# Reviewing antibody mutations against a bacterial (2Fe-2S)-binding protein

The site on this bacterial (2Fe-2S)-binding protein posed a mixed chemical problem. Its loops offered tryptophan, leucine and valine to be covered, but acids, histidines and exposed backbone lay among them, and such polar groups are costly to bury without partners.

Target sequence: MTFQRACSLAEVPTDEALGVNIGAYGVAVARDGDEVFAIQDLCSHAAVALSEGEVADCTVECWLHGSRFDLRTGKPTGLPATEPVATFPVEVRDTPDGPDVYVDTTTTLNGVTPS

Starting antibody Fv: VH: EVQLVQSGPELKKPGASVKVSCKASGYTPISYQMNWVRQAPGQGLEWMGWIIIHNGEPTYADDFKGRFVFSLDTSVSTAYLQISSLKAEDTAVYYCERLSKESNWGQGTLVTVSS VL: DIQVTQSPSSLSASVGDRVTITCITSTDIMGMLNWYQQKPGKVPKLLISGARRLRPGVPSRFSGSGSGTDFTLTISSLQPEDVATYYCLQNYQAPTTFGQGTKVEIK

A model of the two together, with the target as the first chain:
Amino acid sequence: MTFQRACSLAEVPTDEALGVNIGAYGVAVARDGDEVFAIQDLCSHAAVALSEGEVADCTVECWLHGSRFDLRTGKPTGLPATEPVATFPVEVRDTPDGPDVYVDTTTTLNGVTPS
Amino acid sequence: EVQLVQSGPELKKPGASVKVSCKASGYTPISYQMNWVRQAPGQGLEWMGWIIIHNGEPTYADDFKGRFVFSLDTSVSTAYLQISSLKAEDTAVYYCERLSKESNWGQGTLVTVSS
Amino acid sequence: DIQVTQSPSSLSASVGDRVTITCITSTDIMGMLNWYQQKPGKVPKLLISGARRLRPGVPSRFSGSGSGTDFTLTISSLQPEDVATYYCLQNYQAPTTFGQGTKVEIK
Repeated sequence: MTFQRACSLAEVPTDEALGVNIGAYGVAVARDGDEVFAIQDLCSHAAVALSEGEVADCTVECWLHGSRFDLRTGKPTGLPATEPVATFPVEVRDTPDGPDVYVDTTTTLNGVTPS
Repeated sequence: EVQLVQSGPELKKPGASVKVSCKASGYTPISYQMNWVRQAPGQGLEWMGWIIIHNGEPTYADDFKGRFVFSLDTSVSTAYLQISSLKAEDTAVYYCERLSKESNWGQGTLVTVSS
Repeated sequence: DIQVTQSPSSLSASVGDRVTITCITSTDIMGMLNWYQQKPGKVPKLLISGARRLRPGVPSRFSGSGSGTDFTLTISSLQPEDVATYYCLQNYQAPTTFGQGTKVEIK
């Protein structure tokens, strides 16, 4: 019960992620078709924002070193990154002005401690 | 849109101290790391280290452990480089650089150490 | 520390020439190499990250290649505005290290 509003769904691009701050954490909000994901914005390998990277095929790319992270699991799909990023529960809630994205940063879907 | 504005040039005597500031101005997007780079006159770039913005943890290259201190004041969006016990060989331009896709560099601060 | 050796230290070429600059590291850096451009009197600018990823706004005549310990920056057709010193940087392991630079001039 610790979901917080991250953004409107309309604000989330289809080929990039949207970076937002929720509590103590940066969160990258991304979509792949009808699915919406929230992952740790801080790359596990370097102190850069994953929200600055390209989103494609249910992954986001770290712009600095080119590793991609699976949006469902937070796992890197190849080198040079070797460590996963935290994945967070997401809810899409209807409002009179359209759907909004809510994220719970107090729990993780993949058991990775957020950073 | 974001600019890193550094403090002005400094003329110092050997043994003195200097504190260089690097302030983010304009719209400040999410950022996790601020780098410091030195360039002595007519010489190449020299990586000094960085400070992690969200937790204030500095990392120094070996040649910069001791007399060089990185710090933050997040209330004014400013990073600092302090150099103590100045030596003539510390004469250089000092840059801050926000680690981001757009590659934001401060304009540089010339520190001249002369007796 | 990972040593980064850049070559040549300087070069002079004509407008339109293909220019290559090499960067050799003392150990495999897993493609974590950046290229920076510093024009005379200007602040450095990141051109390429991850050995081959061209940054936004960088002209397509710039490209990066290589893997393991051997990396190359190529300017396919040198232009007058490309006069600069070029630096590689390994970003695999702290401390991050620059190559010594390559000064590019027009004949």

All structures and outcomes here were computed by a model, and real binding may differ. HC and LC mark the binder's heavy and light chains, each numbered sequentially. Residues without these labels are the target's.

## Step 1: HC Ile30 to Leu, HC Tyr32 to Arg

HC Ile30 rested on Gly19, Val20 and Asn21. HC Tyr32 hydrogen-bonded to Asp41 and lay against it, Leu42, Ala47, Val48 and Ala49. The variant's predicted affinity sank far below the starting design's. No reliable complex emerged. Arginine could in principle pair with Asp41, but may have replaced the ring poorly.

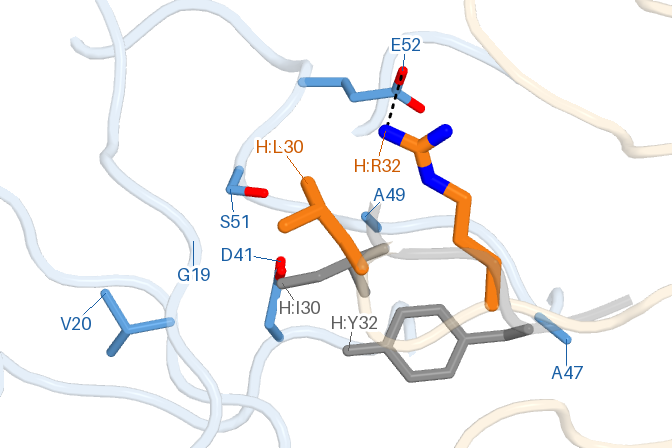
HC Ile30 to Leu and HC Tyr32 to Arg near Gly19, Val20 and Asp41, with old side chains gray, new ones orange and target residues blue. Each close-up shows one of several predicted models, with close polar atoms joined by dashes; a bond that most other predictions lack is treated as absent in the text.

## Step 2: HC Tyr32 to Glu, LC Asn34 to Pro, LC Gly50 to Glu

HC Tyr32 bonded to Asp41, LC Asn34 grazed Leu64, and LC Gly50 shared a backbone hydrogen bond with Leu64. Computed affinity turned out much lower. The binding position became uncertain, perhaps through repulsion from Asp41 or distortion by proline.

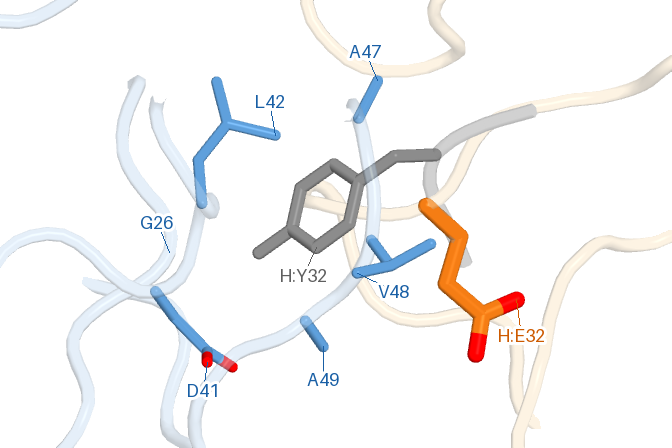
HC Tyr32 to Glu beside Asp41 and Leu42.

## Step 3: HC Tyr32 to Phe, HC Lys101 to Ile

HC Tyr32 offered its hydroxyl to Asp41, while HC Lys101 hydrogen-bonded to Glu52 and leaned on Trp63. The mutant was expected to bind less avidly than the best design so far. Isoleucine kept the packing and its own backbone bond, but lost the bond to Glu52's backbone. Phenylalanine held no lasting contact, suggesting that the hydroxyl had anchored the ring.

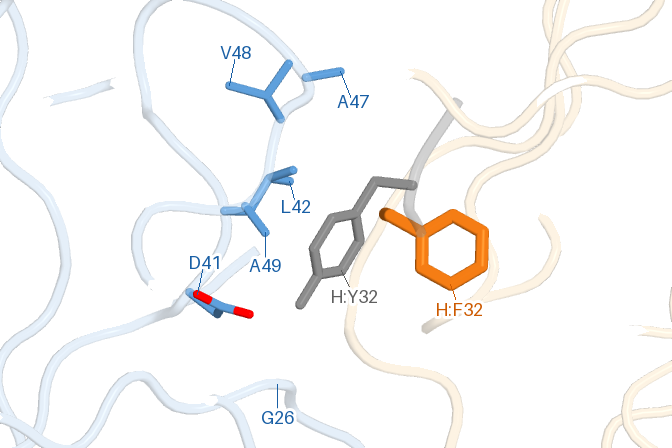
HC Tyr32 to Phe near Asp41 and Val48.

## Step 4: HC Tyr32 to Arg, HC Ser100 to Asn

HC Tyr32 spanned Asp41 to Ala49, and HC Ser100 brushed Glu52 and Trp63. The prediction flagged a large affinity loss. This second arginine variant also lacked a dependable placement, casting suspicion on the shared mutation without isolating it.

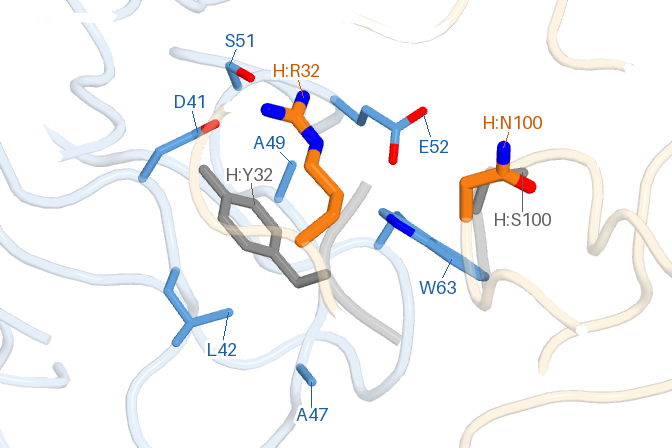
HC Tyr32 to Arg and HC Ser100 to Asn near Asp41, Glu52 and Trp63.

## Step 5: HC Lys101 to Pro, LC Met32 to His, LC Arg55 to Met

HC Lys101 held Glu52, LC Met32 covered His45, His65 and Pro80, and LC Arg55 lay on Trp63 and bonded to its backbone. Per the model, binding moved sharply downward. The complex was poorly defined. Proline lacks a backbone NH and methionine cannot replace arginine's donors, so lost hydrogen bonds were a plausible cause.

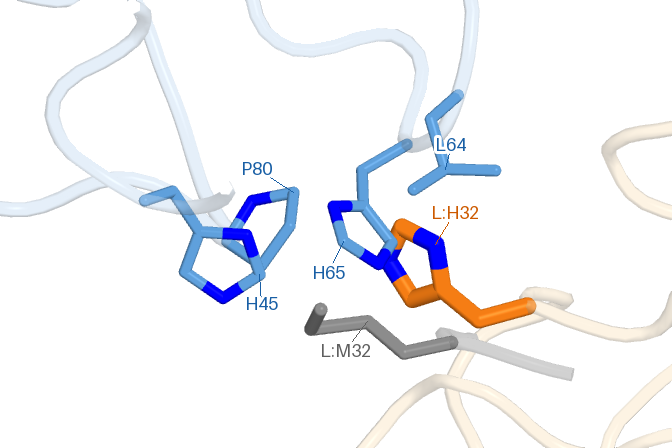
LC Met32 to His among His45, His65 and Pro80.

## Step 6: HC Gln33 to Leu, LC Met30 to Gly

HC Gln33 sat against Ala47, and LC Met30 skimmed Leu79 and Pro80. These mutations were predicted to leave a poorer binder. Leucine still met Ala47, and glycine made no stable contact. The binder shifted, bringing HC Ser31 onto Asp41 and detaching HC Tyr32 from Asp41 and Leu42, which probably explained the decline.

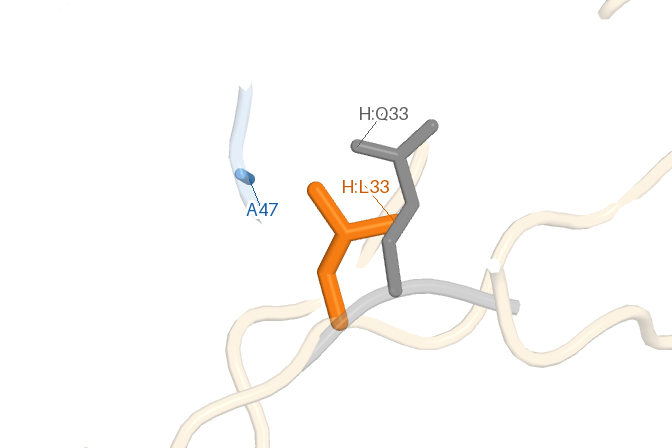
HC Gln33 to Leu beside Ala47.

## Step 7: HC Tyr32 to His, HC Leu99 to Lys, LC Ser49 to Thr

HC Tyr32 reached Asp41, HC Leu99 lay on Val48 and Trp63, and LC Ser49 touched Leu64 and bonded to Trp63's backbone. Predicted affinity fell below that of the best design so far. Lysine and threonine preserved their predecessors' contacts, but histidine retained only Leu42 and Ala49. Its shorter reach, or lysine's charge on a nonpolar patch, may have hurt.

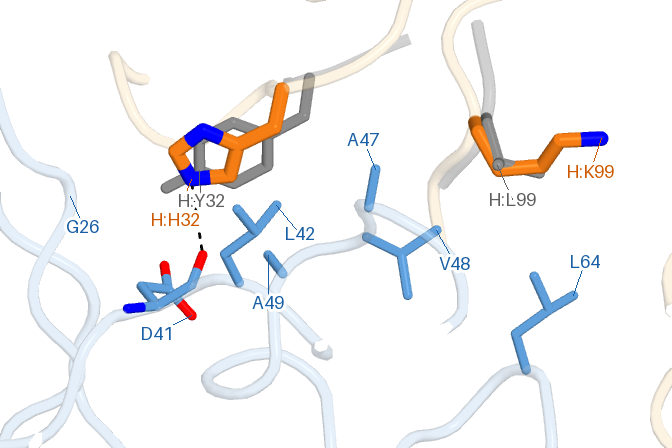
HC Tyr32 to His and HC Leu99 to Lys near Asp41, Val48 and Leu64.

## Step 8: HC Ser100 to Arg, LC Arg55 to Pro, LC Asn91 to Gly

HC Ser100 grazed Glu52 and Trp63, LC Arg55 bonded to Trp63, and LC Asn91 brushed Leu64. Modelled affinity turned out far lower. No trustworthy structure resulted, though crowding by the new arginine and loss of the old one were both candidates.

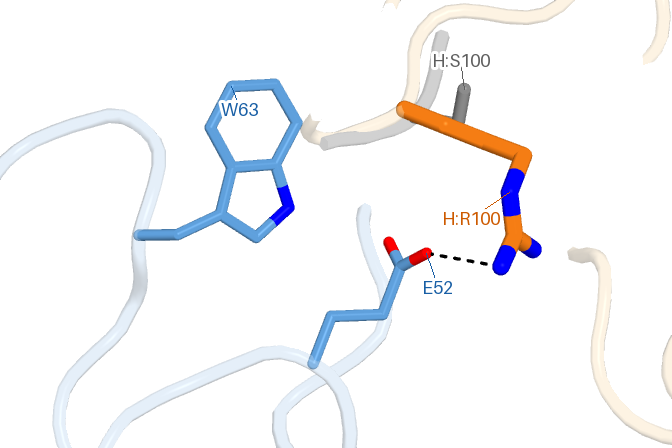
HC Ser100 to Arg near Glu52 and Trp63.

## Step 9: LC Gly31 to Asn, LC Asn91 to Asp

LC Gly31 had no regular partner, and LC Asn91 only skimmed Leu64. The mutant was expected to bind more avidly than the best design so far, and replaced it. Asparagine hydrogen-bonded to His65's backbone, aspartate bonded to and packed against His65, and LC Arg53 gained a bond to Trp63's backbone. A carboxylate suits a histidine donor, and the pair probably helped by satisfying His65.

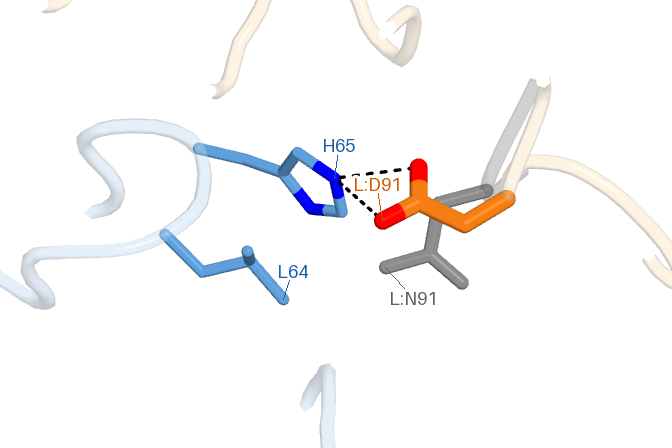
LC Asn91 to Asp beside Leu64 and His65.

## Step 10: HC Pro29 to Gly, HC Ser31 to Phe, HC Ile52 to Leu

HC Pro29 and HC Ser31 made no sustained target contact, while HC Ile52 grazed Ala47. The prediction flagged an affinity gain, and all three mutations were carried forward. Their contacts were unchanged and did not explain it.

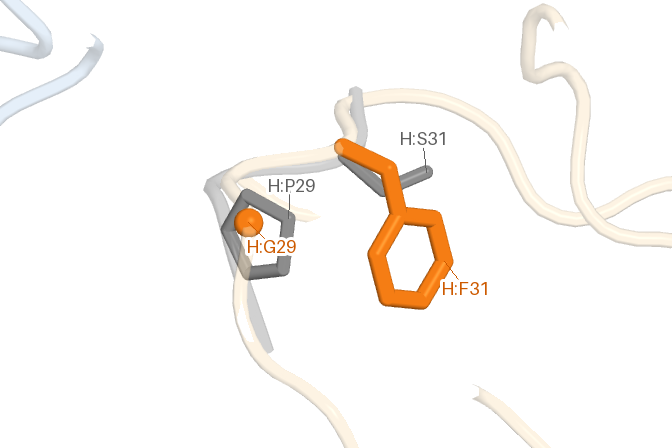
HC Pro29 to Gly and HC Ser31 to Phe, with no target residue close enough to draw.

## Step 11: HC Leu99 to Phe, HC Ser100 to Leu, LC Gly50 to Val

HC Leu99 covered Val48 and Trp63, HC Ser100 brushed Glu52 and Trp63, and LC Gly50 bonded to Leu64's backbone. Per the model, binding moved steeply downward. The antibody could not be placed reliably, possibly because three larger side chains crowded the loop carrying Trp63.

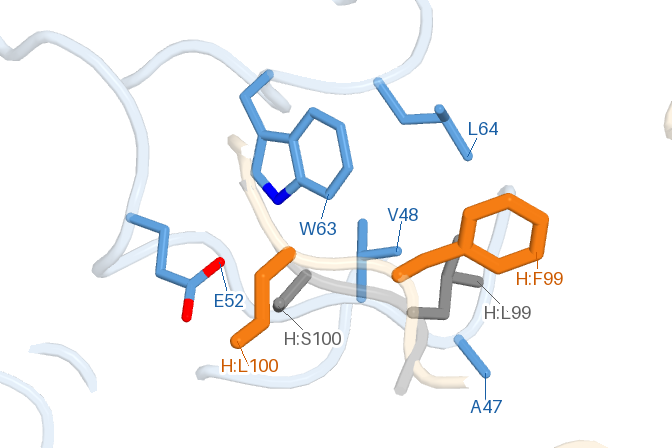
HC Leu99 to Phe and HC Ser100 to Leu near Val48, Glu52 and Trp63.

## Step 12: LC Ser49 to Thr, LC Gly50 to Arg, LC Arg55 to Phe

LC Ser49 now bonded to the backbones of Trp63 and Leu64, LC Gly50 to Leu64's, and LC Arg55 to Trp63's. The mutations were predicted to weaken the binder. The new arginine formed a salt bridge with Glu61 and phenylalanine rested on Trp63, but all those backbone bonds vanished, along with those from LC Asn31 and LC Arg53. One charge pair apparently could not replace that network.

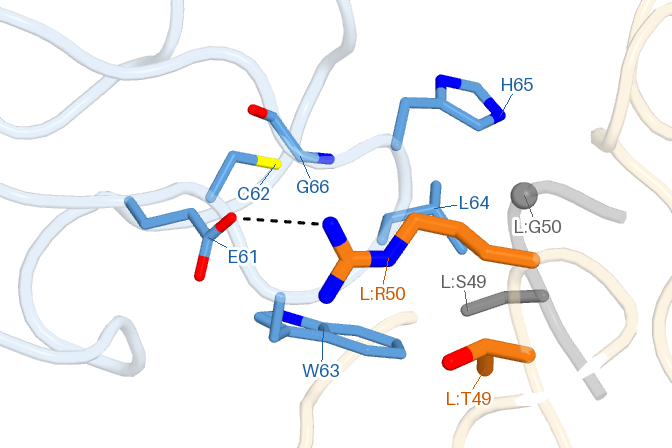
LC Ser49 to Thr and LC Gly50 to Arg near Glu61, Trp63 and Leu64.

## Step 13: HC Ser100 to Gly, LC Ser49 to Thr, LC Arg55 to Asn

HC Ser100 skimmed Glu52 and Trp63, while both LC residues bonded to Trp63's backbone. Expected affinity dropped below that of the best design so far. Threonine kept only its bond to Leu64, and asparagine and HC Leu99 lost touch with Trp63. The looser hold on Trp63 probably outweighed a new salt bridge between HC Arg98 and Glu52.

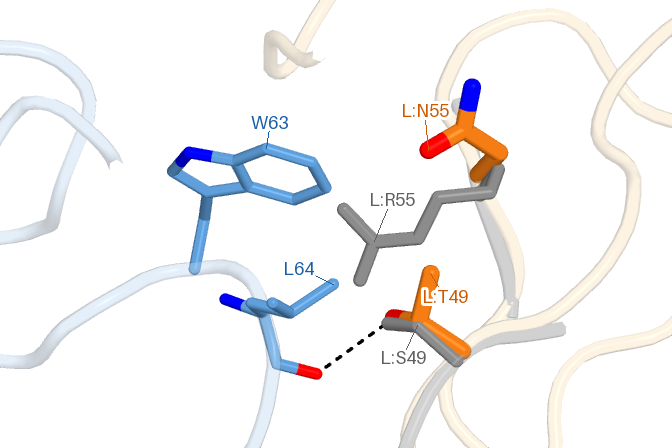
LC Ser49 to Thr and LC Arg55 to Asn beside Trp63 and Leu64.

## Step 14: HC Ser100 to Ala, HC Glu102 to Asn, LC Thr96 to Gln

HC Ser100 grazed Glu52 and Trp63, and the other two had no consistent target partner. Computed affinity turned out higher, making this the best design so far. Contacts at these positions stayed the same. Removing a negative charge may have suited the acidic site, but no mutation was tested alone.

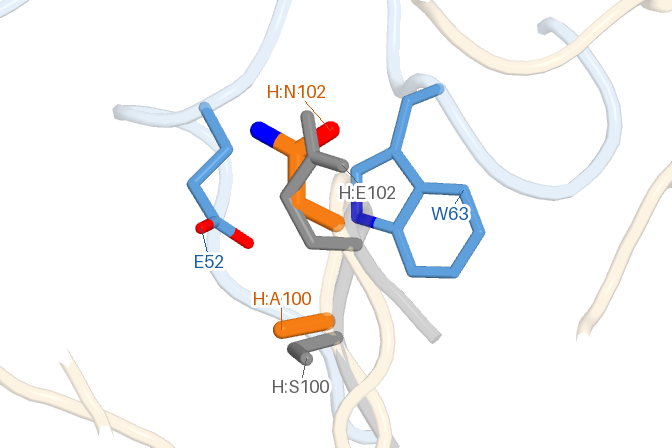
HC Ser100 to Ala and HC Glu102 to Asn near Glu52 and Trp63.

## Step 15: HC Ile30 to Tyr, LC Arg55 to Ile

HC Ile30 lay across Gly19, Val20 and Asn21, and LC Arg55 bonded to Trp63. The mutant was expected to bind less tightly than the best design so far. Tyrosine met only Asn21, isoleucine touched Trp63 without bonding, and LC Asn31 released His65. Poorer fit and lost hydrogen bonds likely both contributed.

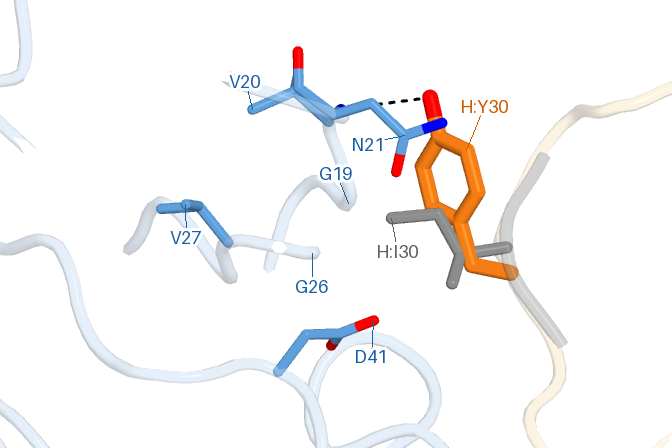
HC Ile30 to Tyr near Gly19, Val20 and Asn21.

## Step 16: HC His54 to Trp, HC Ala100 to Tyr

HC His54 rested on Leu42, and HC Ala100 brushed Glu52 and Trp63. The prediction flagged a severe affinity loss. Tryptophan added Ser115 and tyrosine pressed on Glu52, but HC Tyr32 left Ala47 and Val48, and HC Lys101 lost its bond to Glu52's backbone. The bulky rings seemed to displace more useful contacts.

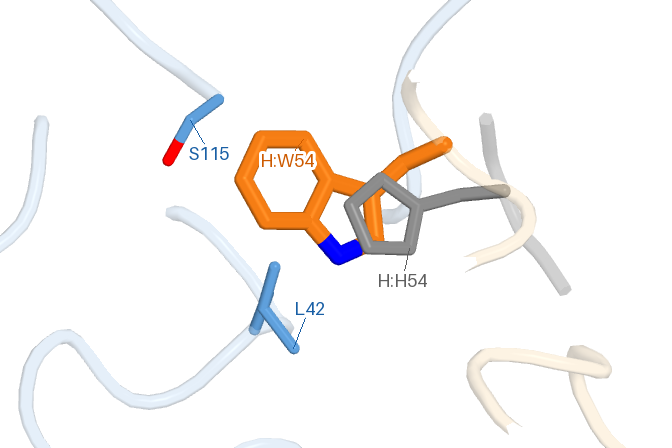
HC His54 to Trp beside Leu42 and Ser115.

## Step 17: HC Tyr32 to Leu, HC Leu99 to Ile, LC Arg53 to Met

HC Tyr32 bonded to Asp41, HC Leu99 covered Val48 and Trp63, and LC Arg53 paired with Glu61 and bonded to Trp63's backbone. Per the model, binding moved far downward. Much of the packing survived and HC Gln33 gained a bond to Ala47's backbone, but all those earlier polar links disappeared. Nonpolar contact alone was apparently insufficient.

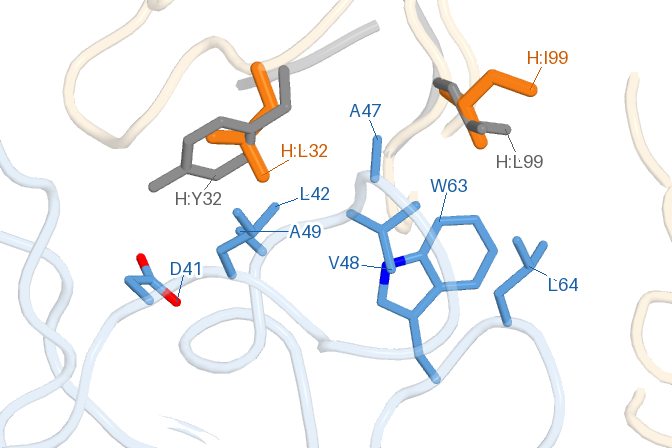
HC Tyr32 to Leu and HC Leu99 to Ile near Asp41, Val48 and Trp63.

## The resulting design

The best design overall combined the mutations of steps 9, 10 and 14, and was predicted to bind far better than the starting antibody. Its confidently modelled interface also included a salt bridge between HC Lys101 and Glu16.

Final sequence: VH: EVQLVQSGPELKKPGASVKVSCKASGYTGIFYQMNWVRQAPGQGLEWMGWILIHNGEPTYADDFKGRFVFSLDTSVSTAYLQISSLKAEDTAVYYCERLAKNSNWGQGTLVTVSS VL: DIQVTQSPSSLSASVGDRVTITCITSTDIMNMLNWYQQKPGKVPKLLISGARRLRPGVPSRFSGSGSGTDFTLTISSLQPEDVATYYCLQDYQAPQTFGQGTKVEIK

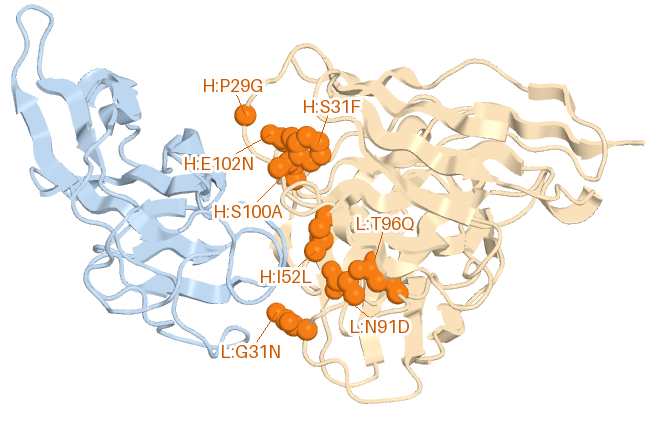
The final complex, with the target pale blue, the binder pale orange and mutated side chains as orange spheres.

## What this target wants

The predictions favored tyrosine at HC 32, with its hydroxyl on Asp41 and its ring over Leu42 and Ala47 to Ala49. They also favored aliphatic packing from HC Ile30 on Gly19 to Asn21, HC Leu99 on Val48 and Trp63, and LC Met32 on His45, His65 and Pro80.

The loop from Trp63 to His65 was best served by hydrogen-bond partners: small LC Ser49 and LC Gly50, long donors at LC Arg53 and LC Arg55, and LC Asn31 with LC Asp91 at His65. HC Lys101 and LC Arg53 supplied positive charge for the surrounding glutamates.

Since mutations always came in groups, individual blame remained an inference. Even so, the predictions argued against replacing HC Tyr32 or LC Arg55, adding bulk at HC 100 or LC 50, and trading backbone hydrogen bonds for nonpolar contact.